The target is a lipocalin-like protein from Sediminibacterium.

Target sequence: MRKEIYIICSLLISLTYSLESKSQQIQSERKLITGTWVSTEGDWTFTFENDSICKEFLVKKLQGKYLYKITSANSYCGKLSQVDVNDKTISYLQLNNVETKEITCYENNGVSKTTLSITEYMMPEAALFKRKLISKKGK

Starting nanobody (VHH) binder, numbered sequentially along the chain: QVQLQESGGGLVQAGGSLRLSCAASGSGFSEYRMGWYRQAPGKQRELVAVIYRSYTNYADSVKGRFTISRDNAKNTVYLQMDSLRPEDTAVYYCNAKRPRYAGVNYWGQGTQVTVSS

Co-folded model of the target and the binder:
């Protein structure tokens, strides 16, 4: 019965995105992705800052530094995937490794104020993240 | 550290078949996502097929014609290419990558595949 609820919610989300312009959607996603994200399975962290810098950590150790973009189907990641080139709702998180210059593409399944879901291109399972809460309280 | 060596490329007539092999060195082969990429002159490198454990996936342009497989005991990944077309002409590269992470990719030197009409 929860599958029926997810199907209905997924349809409502898709309708909302089809009513937005693609440029406005990408700008909104770029704002939302900024910050620190911890995998729901722990030990894997992304940080996104300065509208361009991504750092990846495993077990609190830096694994890589990237230039990142949120891109549309008409982009490097979109052309590489080819699966949904006509899907105006799809976006990608593109990571360009600053040392090796290699590119990693994630399908952006959704980003909100609290959650991030991404799937590595051509892989079966999504990775789920929660936003790390920032405490600004005094000592 | 992973080192990759491709073999099995060559010249074949359209409609023919080739089997590419990629031998990997290093430990942990069974845990890597393995893939085949190709690059034609003047074009961007494109992903052709991936395999991770038992999961496989393919670019639309090769579905039904190409089959990726792996043999973990031999640390080898294969690409069976059937019904070859002239547009399949490219340098084919083996790739190994840890799954989940954006991480470091390992690449072979590439093997040329030429499909004549």
């Amino acid at each position: 019965m929860r599958k029926e609820i997810y199907i209905i919610c997924s349809l409502l989300i898709s309708l909302t995105y089809s009513l937005e312009s693609k440029s406005q959607q990408i700008q909104s996603e770029r704002k939302l992705i900024t910050g620190t994200w911890v995998s729901t399975e722990g030990d894997w962290t992304f940080t996104f800052e300065n509208d361009s810098i991504c750092k990846e950590f495993l077990v609190k150790k830096l694994q890589g530094k990237y230039l990142y973009k949120i891109t549309s189907a008409n982009s490097y990641c979109g052309k590489l995937s080819q699966v949904d080139v006509n899907d105006k709702t799809i976006s990608y998180l593109q990571l360009n490794n600053v040392e090796t210059k290699e590119i990693t593409c994630y399908e952006n399944n959704g980003v909100s104020k609290t959650t991030l879901s991404i799937t590595e291109y051509m892989m079966p399972e999504a990775a789920l993240f929660k936003r790390k809460l920032i405490s600004k309280k005094g000592k | 550290q992973v080192q990759l060596q491709e073999s099995g490329g060559g010249l074949v007539q359209a409609g023919g078949s080739l089997r590419l092999s990629c031998a990997a060195s290093g430990s942990g082969f069974s845990e890597y996502r393995m893939g085949w990429y190709r690059q034609a002159p003047g074009k961007q490198r494109e992903l052709v097929a991936v395999i991770y454990r038992s999961y496989t996936n393919y670019a639309d342009s090769v579905k039904g014609r190409f089959t990726i497989s792996r043999d973990n005991a031999k640390n080898t990944v294969y690409l069976q290419m059937d019904s070859l077309r002239p547009e399949d002409t490219a340098v084919y590269y083996c790739n190994a990558k840890r799954p989940r992470y954006a991480g470091v990719n390992y690449w072979g030197q590439g093997t040329q595949v030429t499909v004549s009409s």

All structures and binding effects described here are computed predictions, and none has been measured.

Trial 1 makes p.Pro99Leu in the binder's CDR3, where the proline only grazes target Glu120 and Met123. The calculation strongly disfavors it relative to the starting sequence, which remains the working design. No reliable binding pose emerges, so in this sequence context the loop may depend on proline's rigidity.

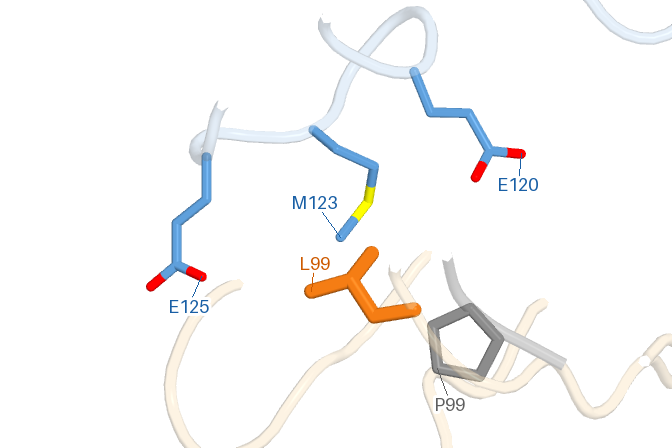
Close-up of p.Pro99Leu, with the old side chain gray, the new one orange, and target Glu120, Met123 and Glu125 blue. In every panel, a dashed line is a polar contact in that particular model; the text counts only contacts that most of the models share.

Trial 2, p.Tyr101Gly, removes a CDR3 ring that rests against target Trp44 and Leu58. The mutation is disfavored. The pose shifts, leaving the glycine in faint contact with target Tyr106 and Ala127, while binder Arg100 and Ala102 lose backbone hydrogen bonds to target Tyr106 and Glu56, respectively. Glycine's flexibility may unsettle its neighbors.

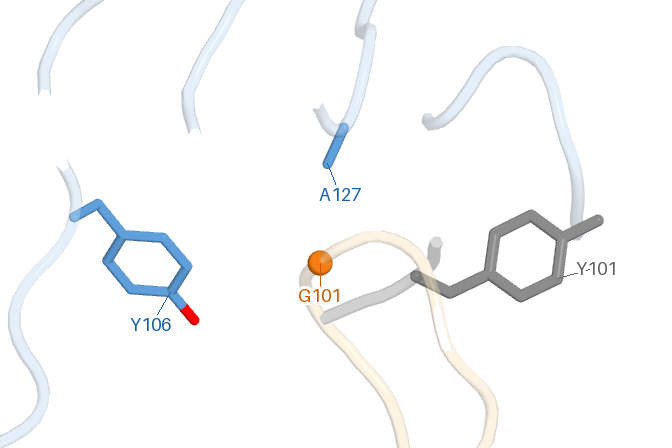
The p.Tyr101Gly site with target Tyr106 and Ala127, the old binder overlaid on the new pose.

In trial 3, p.Asn57His replaces a CDR2 residue lying against target Met122. The calculation disfavors the change and cannot place the binder with confidence. The larger ring may fit poorly beside the methionine.

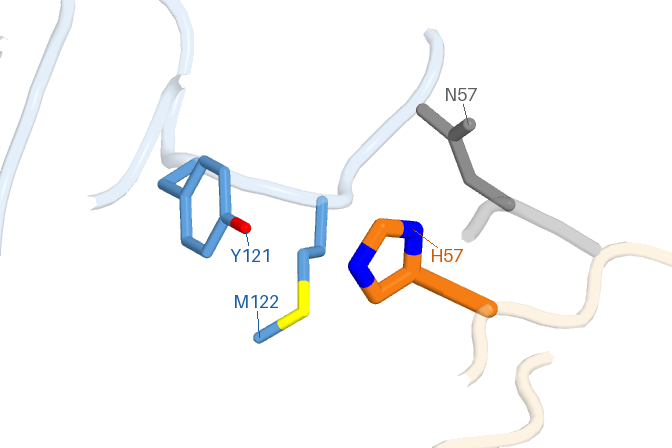
Mutation p.Asn57His beside target Tyr121 and Met122.

Trial 4 tests p.Tyr52Ser at a CDR2 tyrosine that contacts target Met123. This is strongly disfavored, and no dependable pose results. Aromatic rings pair well with methionine, and serine is probably too small to cover the same surface.

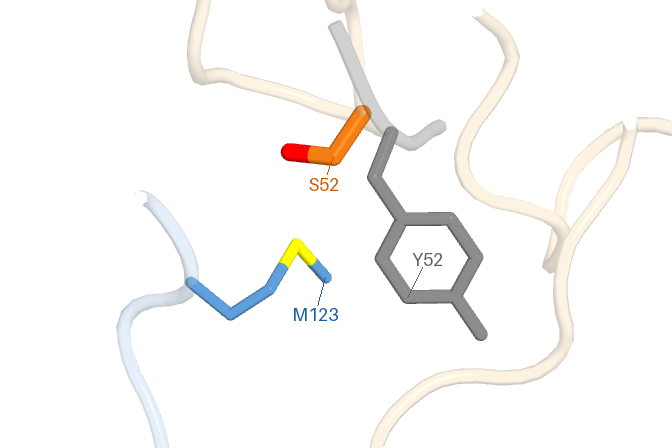
Mutation p.Tyr52Ser next to target Met123.

Trial 5 combines p.Tyr55Lys, p.Arg100Asp and p.Gly103Asn. In CDR2, Tyr55 covers target Met122, Met123 and Pro124. In CDR3, Arg100 forms a salt bridge with target Glu41, leans on Trp44 and hydrogen-bonds through its backbone to Tyr106, while the binder's Gly103 backbone bonds to target Glu56 and Tyr66. The set is strongly disfavored, with no trustworthy pose. A lost ring, an acid near target Glu41 or crowding at the glycine could each contribute.

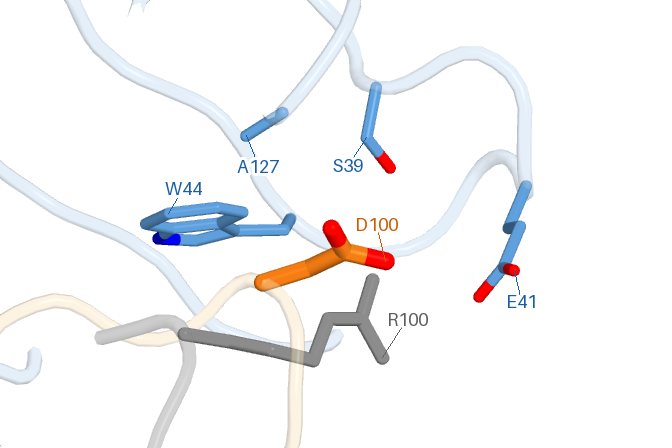
The p.Arg100Asp site among target Ser39, Glu41, Trp44 and Ala127.

Trial 6, p.Arg33Gly, removes a CDR1 side chain that makes a salt bridge with target Glu120 and lies against Met123. The calculation strongly disfavors it and finds no convincing pose. Lost packing, lost charge and a looser backbone are all possible causes.

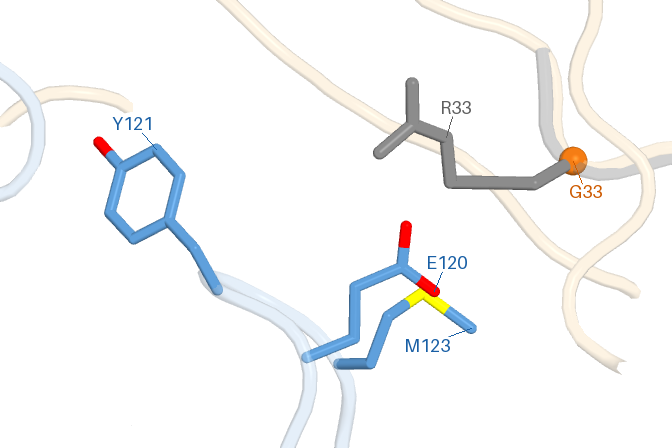
Mutation p.Arg33Gly with target Glu120, Tyr121 and Met123, the variant overlaid on the earlier pose.

Trial 7 joins p.Arg33Val, p.Tyr58Phe and p.Arg100Asn. The arginines pair with target Glu120 and Glu41, respectively, and CDR2 Tyr58 skims target Met122. Favored by the calculation, the combination becomes the working design. Both salt bridges go, but Val33 keeps the contact with target Met123, suggesting that binder position 33 needs packing more than charge. Phe58 stays peripheral. Asn100 sits against target Trp44 and Ala127, retains the bond to Tyr106 and hydrogen-bonds to the backbone of Glu120 and Glu125. Elsewhere, target Glu102 gains a salt bridge with binder Arg45 and loses its hydrogen bond to binder Asn105, and binder Tyr52 comes off target Met123. The asparagine's bonds plausibly help, although no mutation is tested alone.

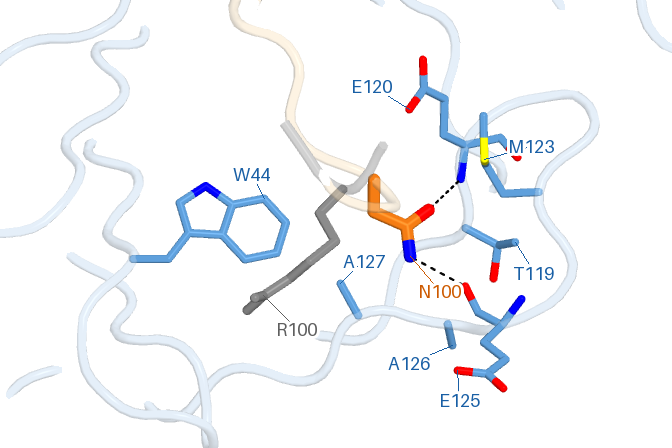
The p.Arg100Asn site with target residues including Trp44, Glu120, Glu125 and Ala127.

Trial 8 introduces p.Gly103Met where the CDR3 backbone bonds to target Glu56 and Tyr66. It is disfavored. The methionine reaches target Trp44, Phe46, Glu56 and Tyr106, but the pose shifts: binder Asn100 loses its hold on target Trp44 and Tyr106, and binder Val33 leaves target Met123. Making room for the side chain appears to displace the loop.

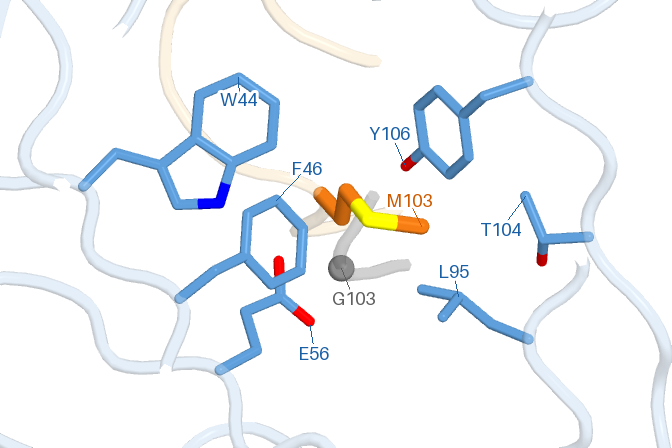
Mutation p.Gly103Met near target Trp44, Phe46, Glu56 and Tyr106, the old binder overlaid on the new pose.

Trial 9 makes p.Arg98Phe at a CDR3 position with no persistent target contact. The calculation favors it, and it joins the working design. The phenylalanine has no consistent partner in this model either, so the contacts do not explain the gain.

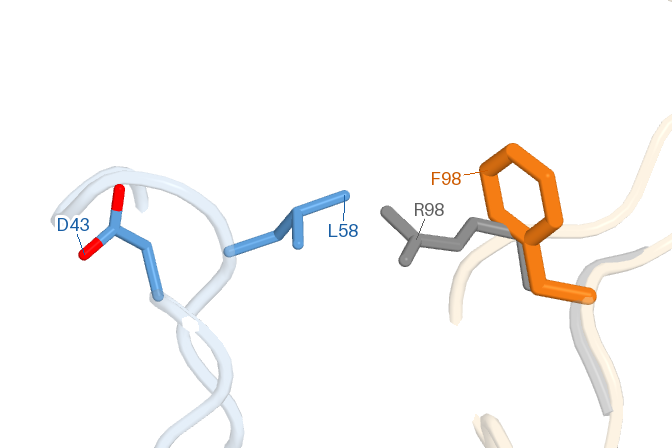
Mutation p.Arg98Phe with target Asp43 and Leu58.

Trial 10 applies p.Gly103Met with binder Phe98 present, the glycine still bonding to target Glu56 and Tyr66. Here it is strongly disfavored. The methionine lies against target Trp44, Glu56, Leu58 and Gln63, and binder Val33 and Asn100 lose the same contacts as in trial 8. The added packing seems a poor exchange for the backbone bonds.

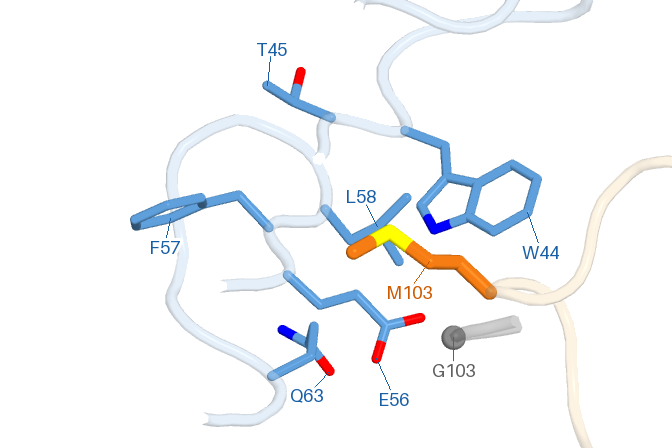
Mutation p.Gly103Met near target Trp44, Glu56, Leu58 and Gln63, the old binder overlaid on the new pose.

Trial 11 changes CDR3 with p.Lys97Ala, p.Tyr101Arg and p.Ala102Pro. Lys97 forms a salt bridge with target Glu120, and Tyr101 rests on target Trp44 and Leu58. Ala102 bonds through its backbone to target Glu56 and Tyr106 and nestles against Tyr66 and Thr104. The calculation disfavors the group. In a shifted pose, Ala97 only brushes target Met123, Arg101 keeps target Trp44, and Pro102 moves to target Trp44, Glu120 and Met123. Proline lacks a backbone NH to donate, which could disturb the loop's anchoring, but the lost salt bridge or ring may also matter.

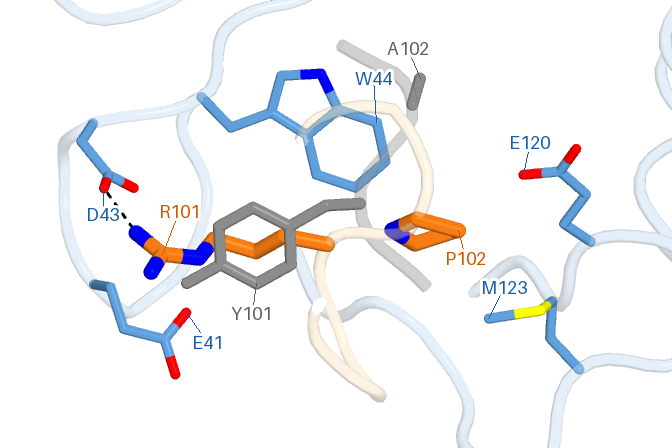
Mutations p.Ala102Pro and p.Tyr101Arg near target Trp44, Glu120 and Met123, the old binder overlaid on the new pose.

Trial 12 returns to p.Pro99Leu, with the proline now lightly touching target Trp44 and Met123. This time it is favored and enters the working design. Leu99 spreads over target Met123, Pro124 and Glu125. Binder framework Asp60 gains a hydrogen bond to target Gln82, while binder Asn100 gives up a bond from its own backbone to target Glu120. The reversal from trial 1 suggests that the intervening mutations let the loop accommodate leucine.

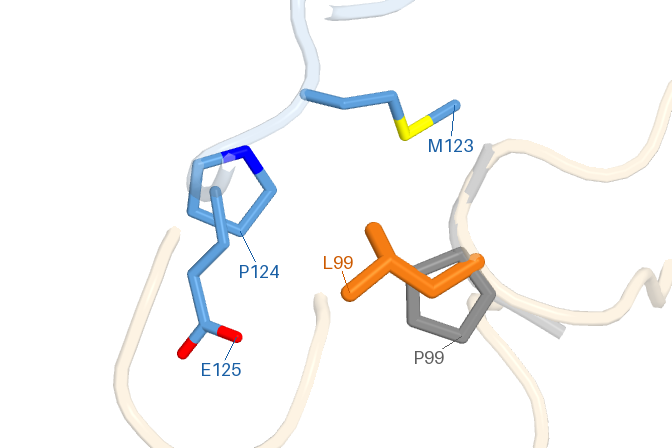
Mutation p.Pro99Leu alongside target Met123, Pro124 and Glu125.

In trial 13, p.Arg53Lys alters a CDR2 residue with no lasting target contact. The calculation is essentially indifferent, and the working design keeps arginine. Lysine also finds no partner, as expected of a conservative swap away from the interface.

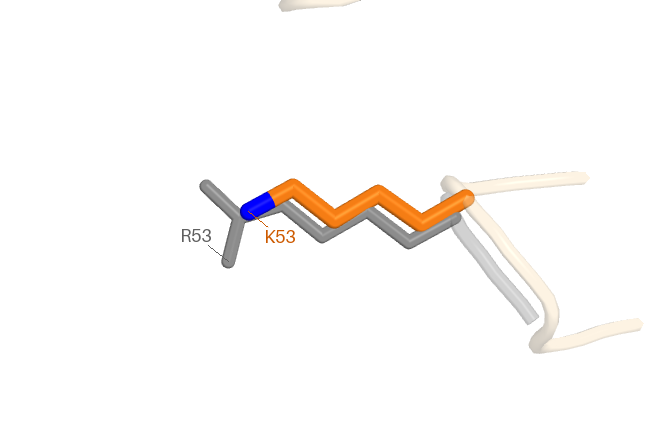
Mutation p.Arg53Lys, with no target residue close enough to draw.

Trial 14 puts p.Gly103Met into the design carrying Leu99, where the glycine's bonds to target Glu56 and Tyr66 persist. The calculation strongly disfavors it. Methionine meets target Trp44, Phe46, Glu56 and Tyr106, but binder Leu99 loses target Met123, binder Asn100 loses target Trp44, and binder Asn57 loses its hydrogen bond to the target Met122 backbone. Bulk here apparently disrupts the interface in each background tried.

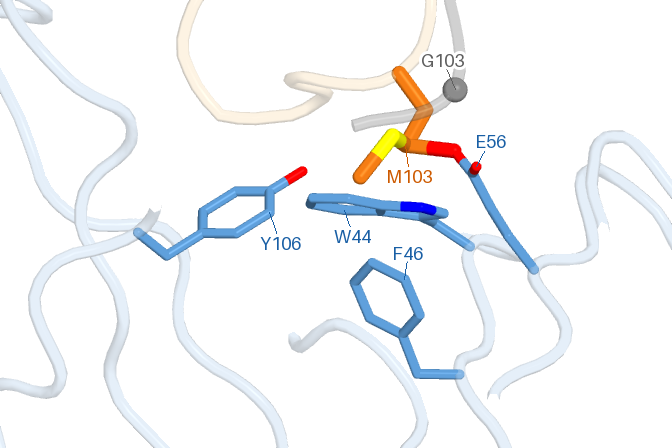
The p.Gly103Met site with target Trp44, Phe46, Glu56 and Tyr106, the old binder overlaid on the new pose.

Trial 15 brings together p.Asn100Tyr, p.Ala102Met and p.Val104His in CDR3. Asn100 links target Trp44 and Tyr106 with the backbone of Glu120 and Glu125, Ala102 bonds to target Glu56 and Tyr106, and Val104 contacts target Gln63. The result is strongly disfavored. The pose shifts, with Tyr100 turning to target Ser39, Glu41 and Glu125, and His104 making little contact. Met102 lodges among target Phe46, Phe48, Leu95, Tyr106, Ile118 and Phe129. That hydrophobic burial seemingly fails to offset the losses, which include framework bonds to target Glu102 and Gln82, though no single mutation can be blamed.

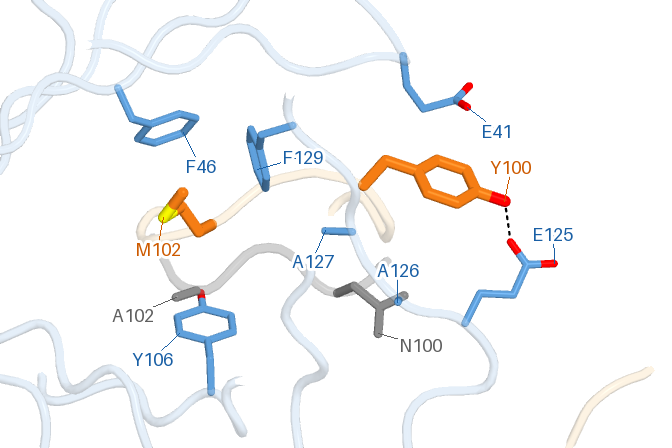
Mutations p.Ala102Met and p.Asn100Tyr near target Glu41, Phe46, Tyr106, Glu125 and Phe129, the old binder overlaid on the new pose.

Trial 16 tests p.Tyr52Arg, at a tyrosine that now just skims target Pro124. It is strongly disfavored by the calculation. Arg52 gains a salt bridge with target Glu125, but binder Asn57 loses its bond to the target Met122 backbone. Together with the serine result, this suggests that the ring supports the shape of CDR2 even when it makes little contact itself.

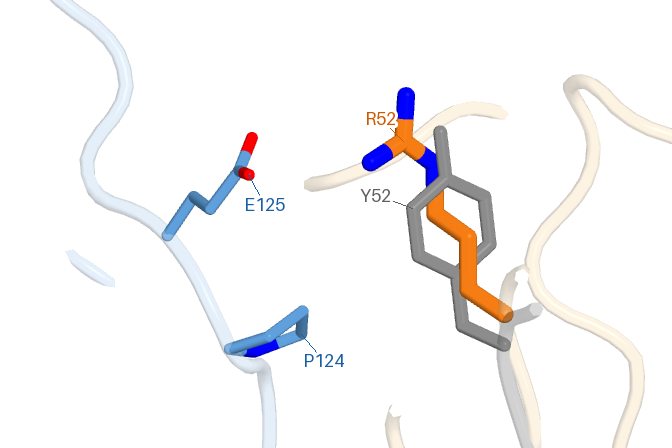
Mutation p.Tyr52Arg beside target Pro124 and Glu125.

Trial 17, p.Tyr101Ser, takes the ring off target Trp44 and Leu58. It is neither favored nor disfavored, and the working design retains tyrosine. Ser101 hydrogen-bonds to target Glu56, while binder Asn100 slips off target Trp44. Unlike glycine, serine may compensate for lost packing with a polar bond while keeping the backbone restrained.

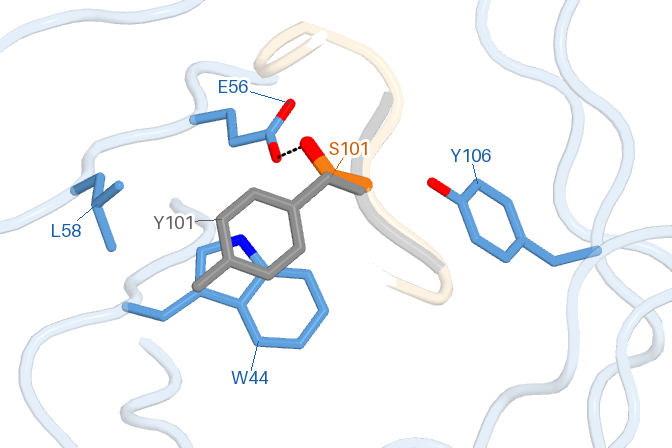
Mutation p.Tyr101Ser among target Trp44, Glu56, Leu58 and Tyr106.

Trial 18 combines p.Tyr52Leu, p.Phe58Glu and p.Leu99Arg. Binder Tyr52 and Phe58 graze target Pro124 and Met122, respectively, and Leu99 covers target Met123 through Glu125. The calculation strongly disfavors the set. Leu52 and Glu58 remain marginal, and Arg99 only brushes target Glu41. Binder Asn57 and Asn100 lose their bonds to the backbone of target Met122 and Glu120, respectively. Losing the leucine's packing or the tyrosine's support could explain this, but the effects are not separated.

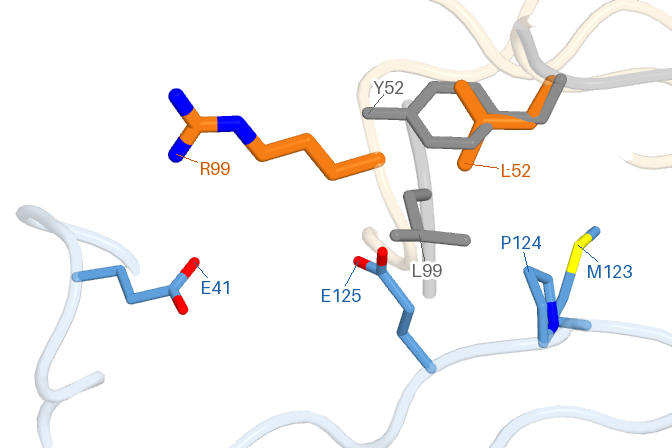
Mutations p.Leu99Arg and p.Tyr52Leu with target Glu41, Met123, Pro124 and Glu125.

The best design overall comes from trial 12 and carries p.Arg33Val, p.Tyr58Phe, p.Arg98Phe, p.Pro99Leu and p.Arg100Asn. The calculation strongly favors it over the start and predicts its interface with confidence.

Final sequence: QVQLQESGGGLVQAGGSLRLSCAASGSGFSEYVMGWYRQAPGKQRELVAVIYRSYTNFADSVKGRFTISRDNAKNTVYLQMDSLRPEDTAVYYCNAKFLNYAGVNYWGQGTQVTVSS

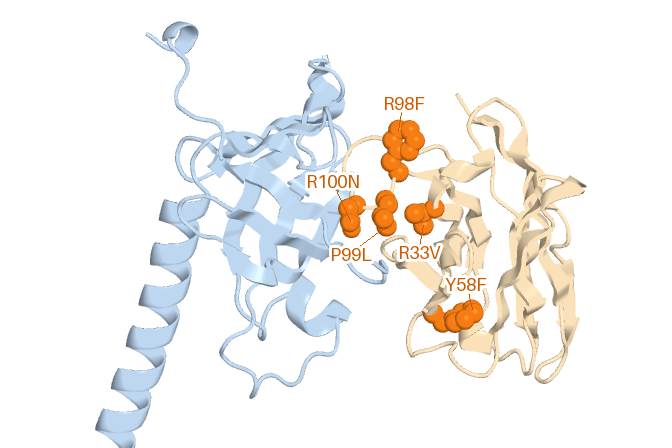
The whole final complex, with the target pale blue, the binder pale orange and the side chains that differ from the start as orange spheres.

Against this target, the predictions favor a CDR3 whose backbone lies close to the target's strands. Small residues, Ala102 and Gly103 in the binder, bond to target Glu56, Tyr66 and Tyr106. A compact polar residue such as binder Asn100 reaches the backbone of target Glu120 and Glu125, and binder Lys97 supplies a positive charge for target Glu120. Binder position 101 accepts tyrosine or serine, and position 98 prefers phenylalanine to arginine, with the ring contacting target Leu58 in the final model.

The predictions also favor largely nonpolar cover for the target loop from Met122 to Pro124, provided by binder Val33, Leu47, Tyr55 and, depending on the surrounding sequence, Leu99. Binder Asn57 bonds to that loop's backbone, with Tyr52 best retained nearby, and framework Arg45 and Asp60 pair with target Glu102 and Gln82. In the binder, the predictions argue against glycine at 33 or 101, histidine at 57, methionine at 103 and replacing Tyr52, and they caution against new packing or salt bridges that displace the bonds to target Glu56, Tyr106 or the Met122 backbone.